User: The target is a DUF2635 domain-containing protein from Gammaproteobacteria.

Target sequence: MAEVFVKPAPGRFVRDPLTLAPLAAEGERKPRSSYWLKRLRDGDVIETDVKPKAPRARTGKETD

Starting antibody Fv: VH: QVQLVQSGAEVKKPGSSVKVSCKASGGSFSKLPTSWVRQAPGQGLEYLGYILPAADGDNYNEKFKGRVTITADKSTSTAYMELSSLRSEDTAVYYCARQRTGDLGPLNAFAVWGQGTMVTVSS VL: DVVMTQSPLSLPVTLGQPASISCRSSQSLQNSYGYTYLNWFQQRPGQSPRRLIYKVSSRASGVPDRFSGSGSGTDFTLKISRVEAEDVGVYYCMQMRYYPQTFGQGTKLEIK

Predicted structure:
């Protein structure tokens, strides 16, 4: 199972092919599927190495 | 107004394969995804994957990677799901599901469901 | 995989009374845009699933307004304000944020 972290290239609008929800401007994790690899190849999305922020605790409480 | 018609019930032996069809009536077959979901007797729903023909998009549940193949024939507006190396735990009703034509809102991929295809795997 | 947990699994209800079904996800279903990837389905006995609710609270076409959905993050609820005989069946929540998409175990609603 491989993933790719992608965001829309400048001026491009990209949707998830199943949900049709817009791809977040800061990027999202997506499967390394033929769809997303083609978006990369065609310049519709760019791969980004965005470090995730420290996650909130799963209890829903704000961090210390 | 039923839009998805699936192939009939099948009885298979372990180790064989099954290919279920899902014919869509109405437009936009290739422009919208077709998903596959299964349901073992008395149990819940399990997602298998989808195909989006116009964008050459597909993705499979990794649990079934290597055994499931989802394809489409644009000329007949028909999606197919093939499951190989069948086991008794693959006994289930297999459903296809799609978004309605003209519905542009997100998260609508499961608006229309096929009637289901019973696949029974027994020796 | 994201685990979707429904409660209760069996829900006997008197005709005309309200019903409430809980669904909890093991990860937040809300993205940074505020989209929340939670749908509800109904499966009547012997039938295919039918979509009831998408995006937490949006009723699908043809679904009566006695069905409503609410929640955010990881905790979601489907409510039926007044249960009718045709509401008998199994109800599933489904998350679509993370691959692979996953369903809850189902809640069987029965008239007692």
């Amino acid at each position: 199972m491989a993933e790719v972290f992608v965001k829309p290239a400048p001026g491009r609008f990209v949707r998830d092919p199943l949900t049709l929800a817009p791809l977040a401007a800061e990027g999202e994790r997506k499967p390394r599927s033929s769809y997303w690899l083609k978006r990369l190849r065609d310049g519709d999305v760019i791969e980004t190495d965005v470090k995730p922020k420290a996650p909130r605790a799963r209890t829903g409480k704000e961090t210390d | 107004q039923v839009q998805l018609v699936q192939s009939g019930a099948e009885v298979k032996k372990p180790g064989s394969s099954v290919k279920v069809s899902c014919k869509a009536s109405g437009g936009s077959f290739s422009k919208l995804p077709t998903s596959w979901v299964r349901q073992a007797p008395g149990q819940g729903l399990e997602y298998l994957g989808y195909i989006l023909p116009a964008a050459d998009g597909d993705n499979y549940n990794e649990k079934f990677k290597g055994r499931v193949t989802i394809t489409a024939d644009k000329s007949t507006s028909t999606a197919y799901m093939e499951l190989s190396s069948l086991r008794s735990e693959d006994t289930a009703v297999y459903y296809c599901a799609r978004q309605r034509t003209g519905d542009l809102g997100p998260l609508n991929a499961f608006a229309v469901w096929g009637q289901g295809t019973m696949v029974t795997v027994s020796s | 995989d994201v685990v979707m947990t429904q409660s209760p699994l069996s829900l006997p209800v008197t005709l005309g009374q309200p019903a409430s079904i809980s669904c909890r996800s093991s990860q937040s279903l809300q993205n940074s845009y505020g989209y929340t990837y939670l749908n509800w389905f109904q499966q009547r006995p012997g039938q295919s699933p039918r979509r009831l609710i998408y995006k937490v609270s949006s009723r699908a076409s043809g679904v009566p307004d006695r069905f409503s959905g609410s929640g955010s993050g990881t905790d979601f609820t489907l409510k039926i304000s007044r249960v009718e005989a045709e509401d008998v069946g199994v109800y599933y929540c489904m998350q679509m944020r993370y691959y692979p998409q996953t369903f809850g175990q189902g809640t069987k609603l029965e008239i007692k």

Expert: Every structure and effect described here rests on a computational prediction of the interface, not on measurement.

User: Numbering each chain sequentially, with H: and L: for the heavy and light chains and no prefix for the target, would H:Leu107Asn give a stronger or weaker predicted binder?

Expert: Much weaker, so the starting design remains the baseline. H:Leu107, in CDR-H3, rests against target Thr19, and their backbones share a hydrogen bond. With asparagine, the complex has no reliable predicted arrangement. Asparagine could make the same backbone bond, which suggests that the loss comes from removing leucine's nonpolar packing.

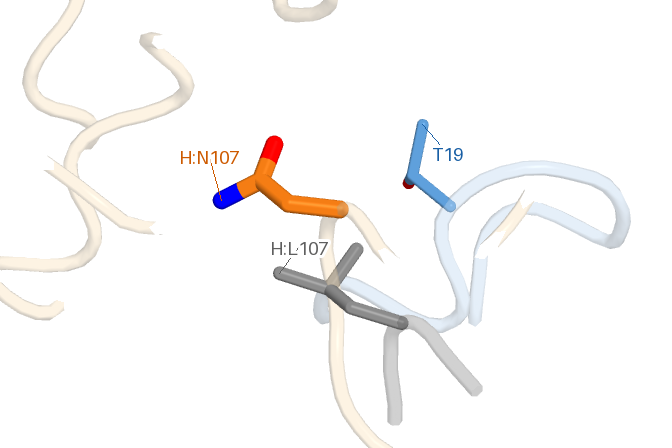
H:Leu107Asn beside Thr19, with the old side chain gray, the new one orange and the target blue. Only one of the repeated predictions is pictured each time, with dashes for its possible hydrogen bonds; the text goes by what most predictions agree on, which may be fewer bonds.

User: Is L:Asn31Pro good or bad news for predicted binding?

Expert: Bad news. L:Asn31, in CDR-L1, only grazes target Glu28, and the proline variant cannot be placed confidently. So light a contact hardly explains the result. Proline restricts the backbone and lacks an amide hydrogen, so it may distort the loop.

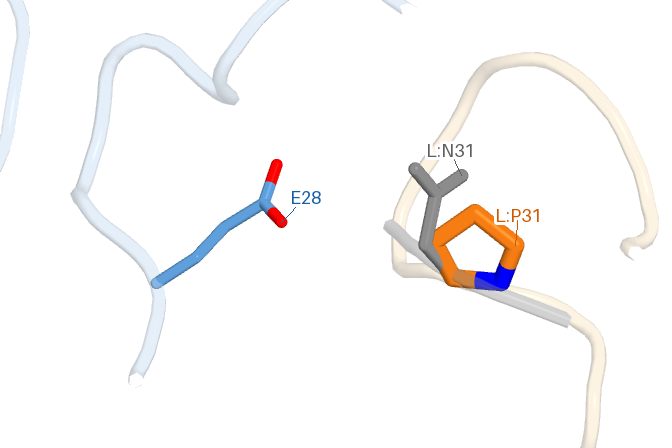
L:Asn31Pro near target Glu28, with the variant overlaid on the baseline pose.

User: Rate L:Met96Leu for predicted binding: helps, hurts, or neutral?

Expert: Neutral, and the baseline keeps methionine. L:Met96, in CDR-L3, lies against target Leu18 and Thr19, whereas leucine reaches only Thr19. A hydrophobic residue of similar size seems sufficient, and this position's contact with Leu18 looks dispensable.

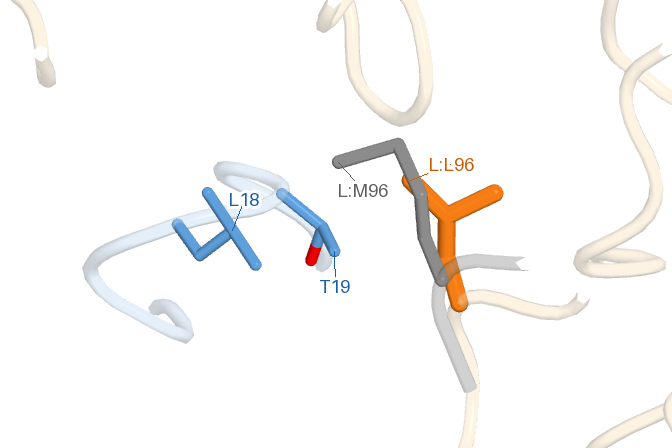
L:Met96Leu with target Leu18 and Thr19.

User: Does H:Leu107Thr leave predicted binding unchanged?

Expert: No, it goes down. Leucine's packing and backbone bond with target Thr19 give way to an uncertain pose. The drop is smaller than with asparagine, perhaps because threonine's methyl group preserves a little nonpolar surface, though without leucine's reach.

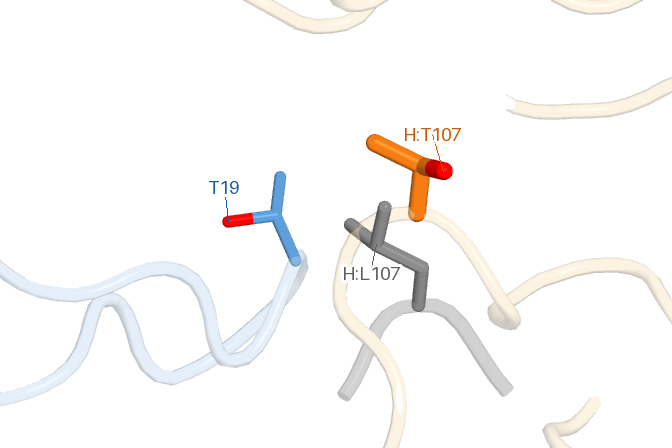
H:Leu107Thr beside target Thr19.

User: Would H:Pro106Asp make a stronger or weaker binder in the prediction?

Expert: Weaker. H:Pro106, in CDR-H3, sits against target Ala21, and the aspartate variant has no dependable pose. Proline probably both shapes the loop and offers a nonpolar ring to alanine's methyl group. A more flexible, charged residue would do neither job well.

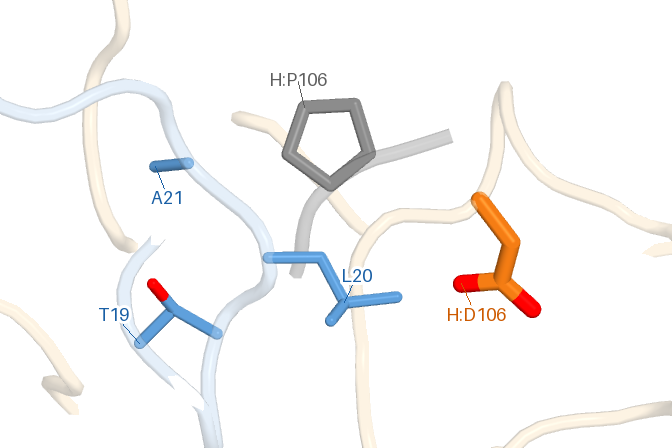
H:Pro106Asp overlaid on the baseline pose, with target Thr19, Leu20 and Ala21.

User: Is H:Leu107Glu good or bad news for modelled binding?

Expert: Very bad news. Where leucine holds target Thr19 through both backbone and side chain, glutamate leaves the binding mode unresolved. A likely reason is the cost of taking a carboxylate out of water to occupy a site suited to nonpolar packing.

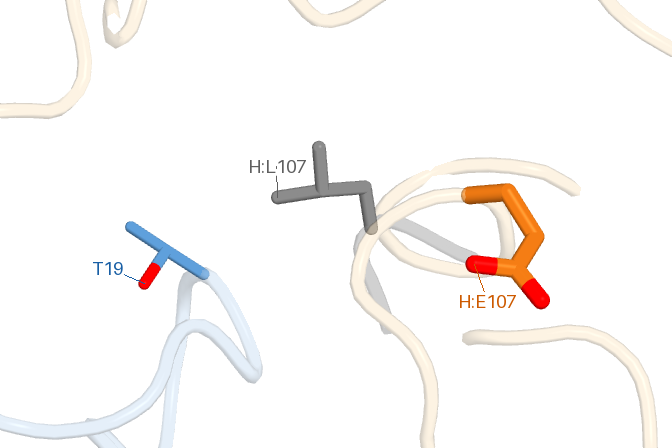
H:Leu107Glu beside target Thr19.

User: Rate the predicted effect of L:Tyr35Arg: helps, hurts, or neutral?

Expert: It hurts badly. L:Tyr35, in CDR-L1, leans on target Pro22, and no trustworthy pose emerges with arginine. Aromatic rings pair well with proline rings, and a flexible, positively charged side chain is probably a poor substitute for that broad face.

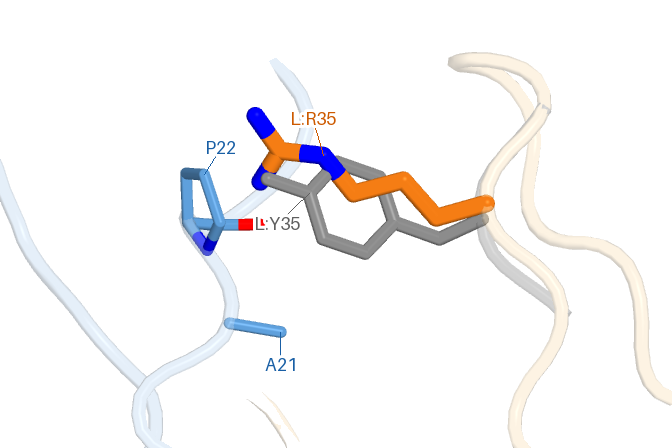
L:Tyr35Arg overlaid on the baseline pose, with target Ala21 and Pro22.

User: Does H:Tyr50Ile leave computed binding unchanged?

Expert: No, it falls sharply. H:Tyr50, in CDR-H2, covers both target Pro17 and Leu18, while the isoleucine variant's placement is uncertain. Isoleucine is hydrophobic, so that property alone appears insufficient. Spanning the two target residues may take tyrosine's length and flat ring.

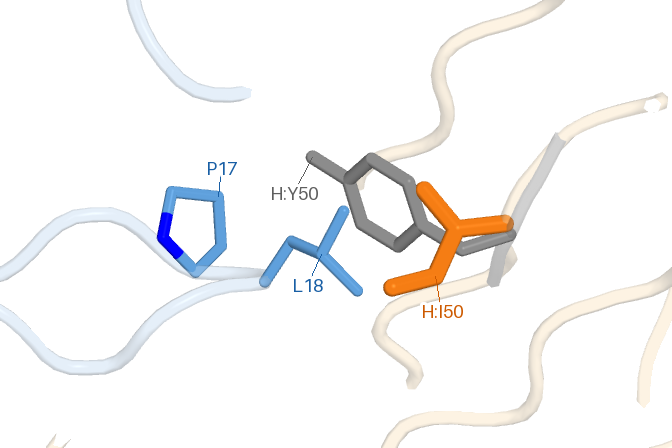
H:Tyr50Ile overlaid on the baseline pose, with target Pro17 and Leu18.

User: With H:Asp58Ile, would you expect a stronger or weaker binder?

Expert: Stronger, by prediction, and this variant becomes the baseline. H:Asp58, in CDR-H2, hydrogen-bonds to Ser34 in a target helix. Isoleucine gives up that bond and merely brushes target Ser33, while framework residue H:Glu62 loses its packing against target Met1. These contacts do not explain the gain. Possibly the aspartate's charge costs more to shield from water than its hydrogen bond repays.

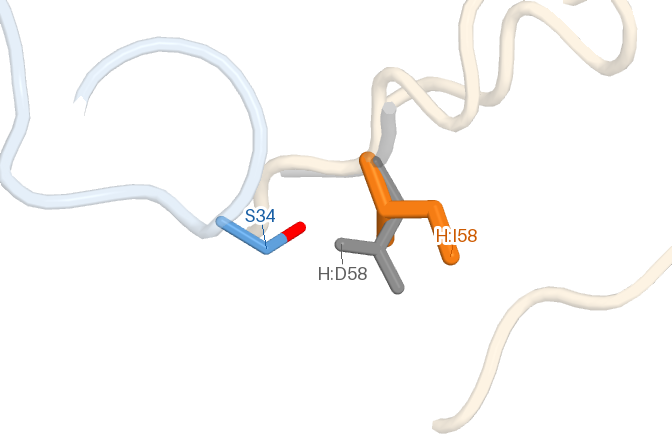
H:Asp58Ile near target Ser34.

User: Is L:Met96Asn good or bad news for predicted binding?

Expert: Very bad news. In the current baseline L:Met96 contacts target Thr19, and with asparagine the complex cannot be modelled confidently. Since leucine is tolerated here, the likely problem is asparagine's polar amide in a place that suits a hydrophobic side chain.

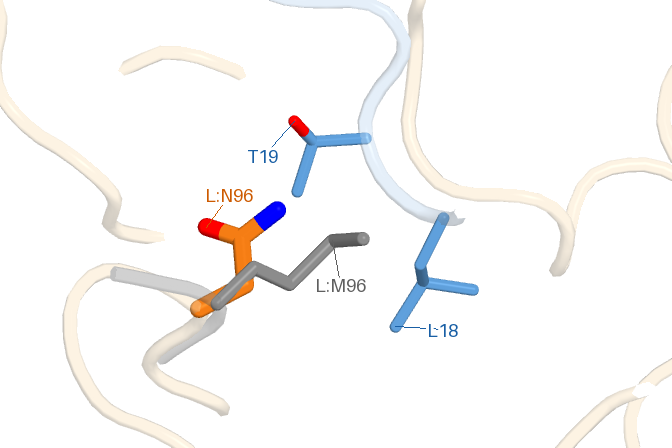
L:Met96Asn overlaid on the baseline pose, with target Leu18 and Thr19.

User: Rate H:Ala109Met for modelled binding: helps, hurts, or neutral?

Expert: Hurts. H:Ala109, in CDR-H3, fits against target Leu18, and the methionine variant has no well-defined pose. If a residue as small as alanine already reaches the target, a longer one may crowd it, even when both are hydrophobic.

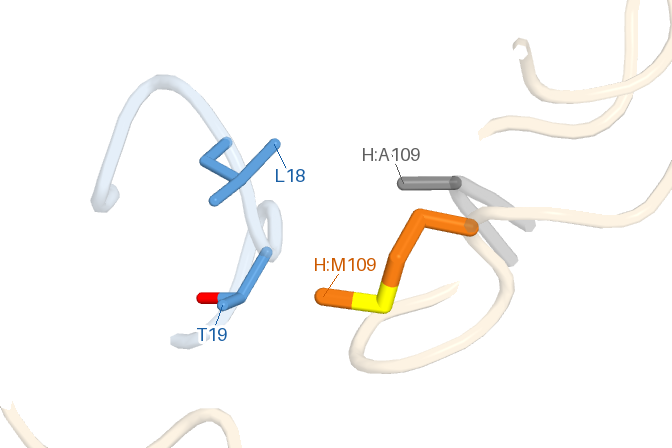
H:Ala109Met with target Leu18 and Thr19.

User: Does H:Tyr50Val leave predicted binding unchanged?

Expert: No, it drops steeply. Tyrosine's contacts with target Pro17 and Leu18 again give way to an unreliable pose. Valine and isoleucine both branch close to the backbone, and their shared result suggests that neither can replace the extended aromatic surface.

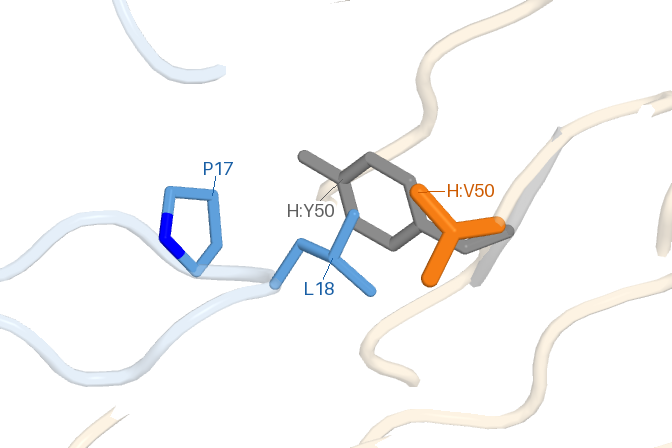
H:Tyr50Val overlaid on the baseline pose, with target Pro17 and Leu18.

User: Would L:Gln101Pro give a stronger or weaker predicted binder?

Expert: Stronger, and it joins H:Asp58Ile in the baseline. At this CDR-L3 position, glutamine and proline both touch target Leu18. With proline, L:Tyr99 also meets Leu18, and L:Tyr35 gains contact with target Ala21. A nonpolar ring plausibly suits leucine better than an amide does, and it may steady the loop so that L:Tyr99 can close in.

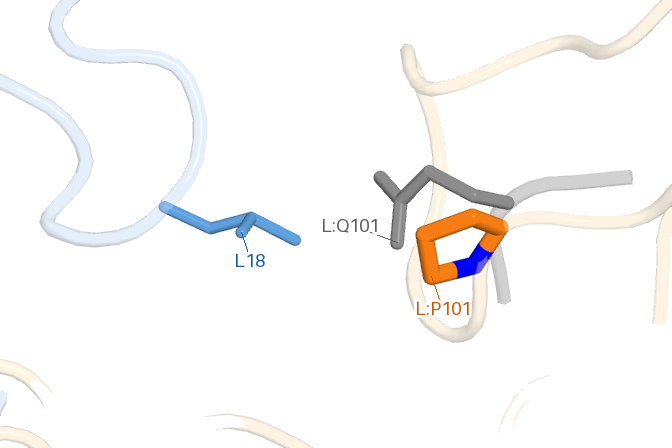
L:Gln101Pro beside target Leu18.

User: Is H:Leu107Arg good or bad news for computed binding?

Expert: Very bad news. Leucine's backbone bond and packing at target Thr19 are replaced by no convincing arrangement. Arginine and glutamate both fare poorly, so the sign of the charge is unlikely to be the issue. Together with asparagine and threonine, they point to a need for nonpolar bulk.

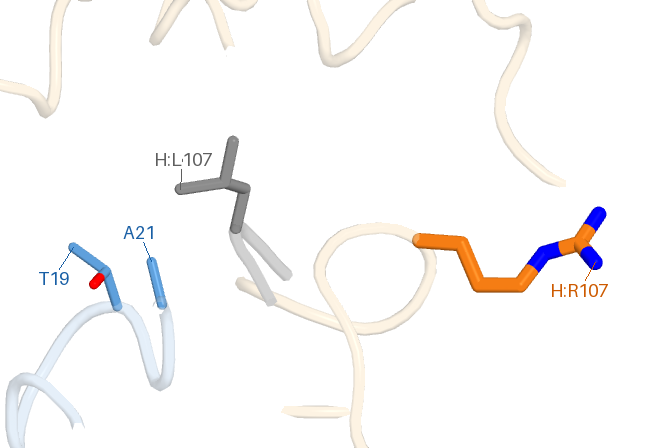
H:Leu107Arg overlaid on the baseline pose, with target Thr19 and Ala21.

User: Rate the predicted effect of L:Tyr33Asn: helps, hurts, or neutral?

Expert: Helps, and the mutation is carried into the baseline. L:Tyr33, in CDR-L1, hydrogen-bonds to the backbone of target Leu23 and Ala25 and rests on Ala24. Asparagine bonds instead to the backbone of target Pro22. Nearby, L:Asn31 gains a hydrogen bond to target Glu28, while L:Tyr35 loses its contact with Ala21. The shorter side chain may let the loop settle into a better polar fit.

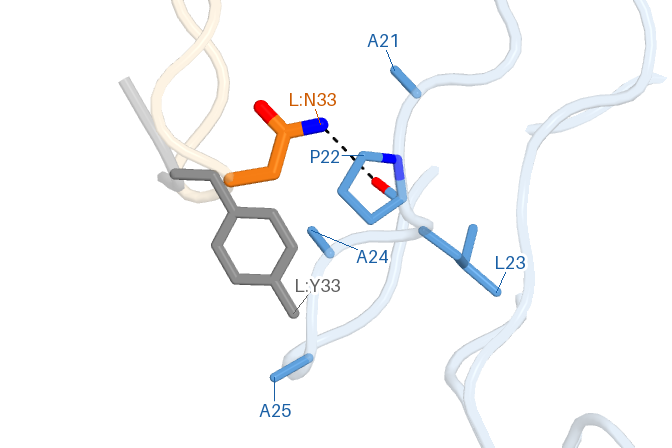
L:Tyr33Asn with the target stretch from Ala21 to Ala25.

User: Does H:Pro33Tyr leave modelled binding unchanged?

Expert: No, it goes far down. H:Pro33, in CDR-H1, abuts target Leu18. Tyrosine does too, but the pose shifts, bringing H:Asn59 against target Ser33, H:Leu107 against Ala21 and L:Asn33 against Ala24. The large ring probably pushes the target out of its better seating, and the added contacts do not compensate.

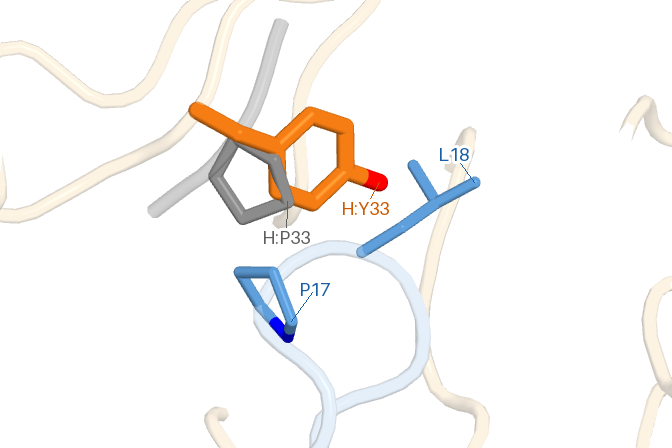
H:Pro33Tyr with target Pro17 and Leu18.

User: Would L:Ser58Asn make a stronger or weaker binder in the prediction?

Expert: Neither; it is comparable to the baseline, which keeps serine. Neither residue makes a consistent target contact from this CDR-L2 position, so exchanging one small polar side chain for another presumably has little to disturb.

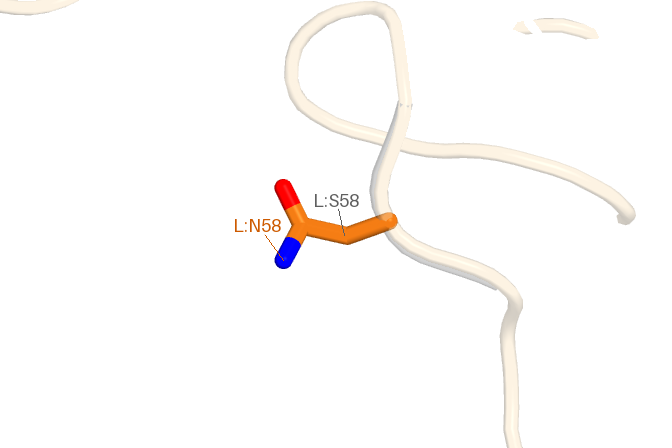
L:Ser58Asn, with the baseline binder overlaid on the variant's pose and no target residue near enough to draw.

User: Is H:Leu32Val good or bad news for predicted binding?

Expert: Neither, and leucine stays. H:Leu32, in CDR-H1, only skims target Leu20, and the shorter valine has no persistent contact. That marginal touch seems to contribute little.

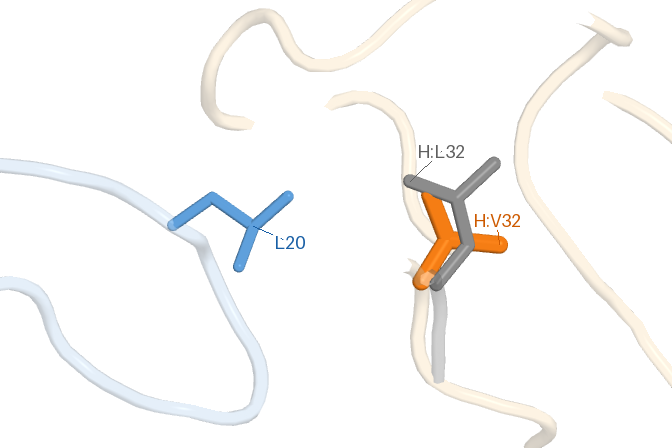
H:Leu32Val near target Leu20.

User: Which design ranks best overall?

Expert: The variant carrying H:Asp58Ile/L:Tyr33Asn/L:Gln101Pro. Its predicted binding is far better than the starting design's, and its interface is modelled with confidence.

Its sequence: VH: QVQLVQSGAEVKKPGSSVKVSCKASGGSFSKLPTSWVRQAPGQGLEYLGYILPAADGINYNEKFKGRVTITADKSTSTAYMELSSLRSEDTAVYYCARQRTGDLGPLNAFAVWGQGTMVTVSS VL: DVVMTQSPLSLPVTLGQPASISCRSSQSLQNSNGYTYLNWFQQRPGQSPRRLIYKVSSRASGVPDRFSGSGSGTDFTLKISRVEAEDVGVYYCMQMRYYPPTFGQGTKLEIK

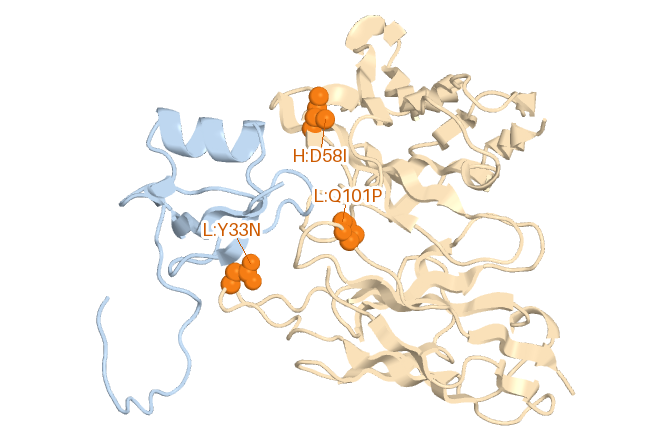
The whole complex, with the target pale blue, the binder pale orange and the side chains of H:Asp58Ile/L:Tyr33Asn/L:Gln101Pro as orange spheres.

User: What does this target want from a binder?

Expert: The predictions favor a close, largely nonpolar fit around the target loop from Pro17 to Pro22. H:Tyr50 and H:Leu52 meet Pro17, while H:Pro33, H:Tyr50, L:Tyr99 and L:Pro101 surround Leu18. Thr19 is best served by hydrophobic side chains: H:Leu107, which also supplies a backbone hydrogen bond, and methionine or leucine at L:96. H:Pro106 and L:Tyr37 cover Ala21, and the aromatic ring of L:Tyr35 suits Pro22.

Beside that patch, they favor short polar side chains in CDR-L1, with L:Asn31 bonding to Glu28, L:Ser32 to Glu26 and L:Asn33 to the Pro22 backbone. They also prefer isoleucine to aspartate at H:58, although no clear contact accounts for it.

They argue against polar or charged residues at H:107, asparagine at L:96, aspartate at H:106 and proline at L:31. They likewise disfavor trading H:Tyr50 for a smaller branched residue or L:Tyr35 for arginine. Next to target Leu18, they favor keeping H:33 and H:109 small, since there appears to be little room for added bulk.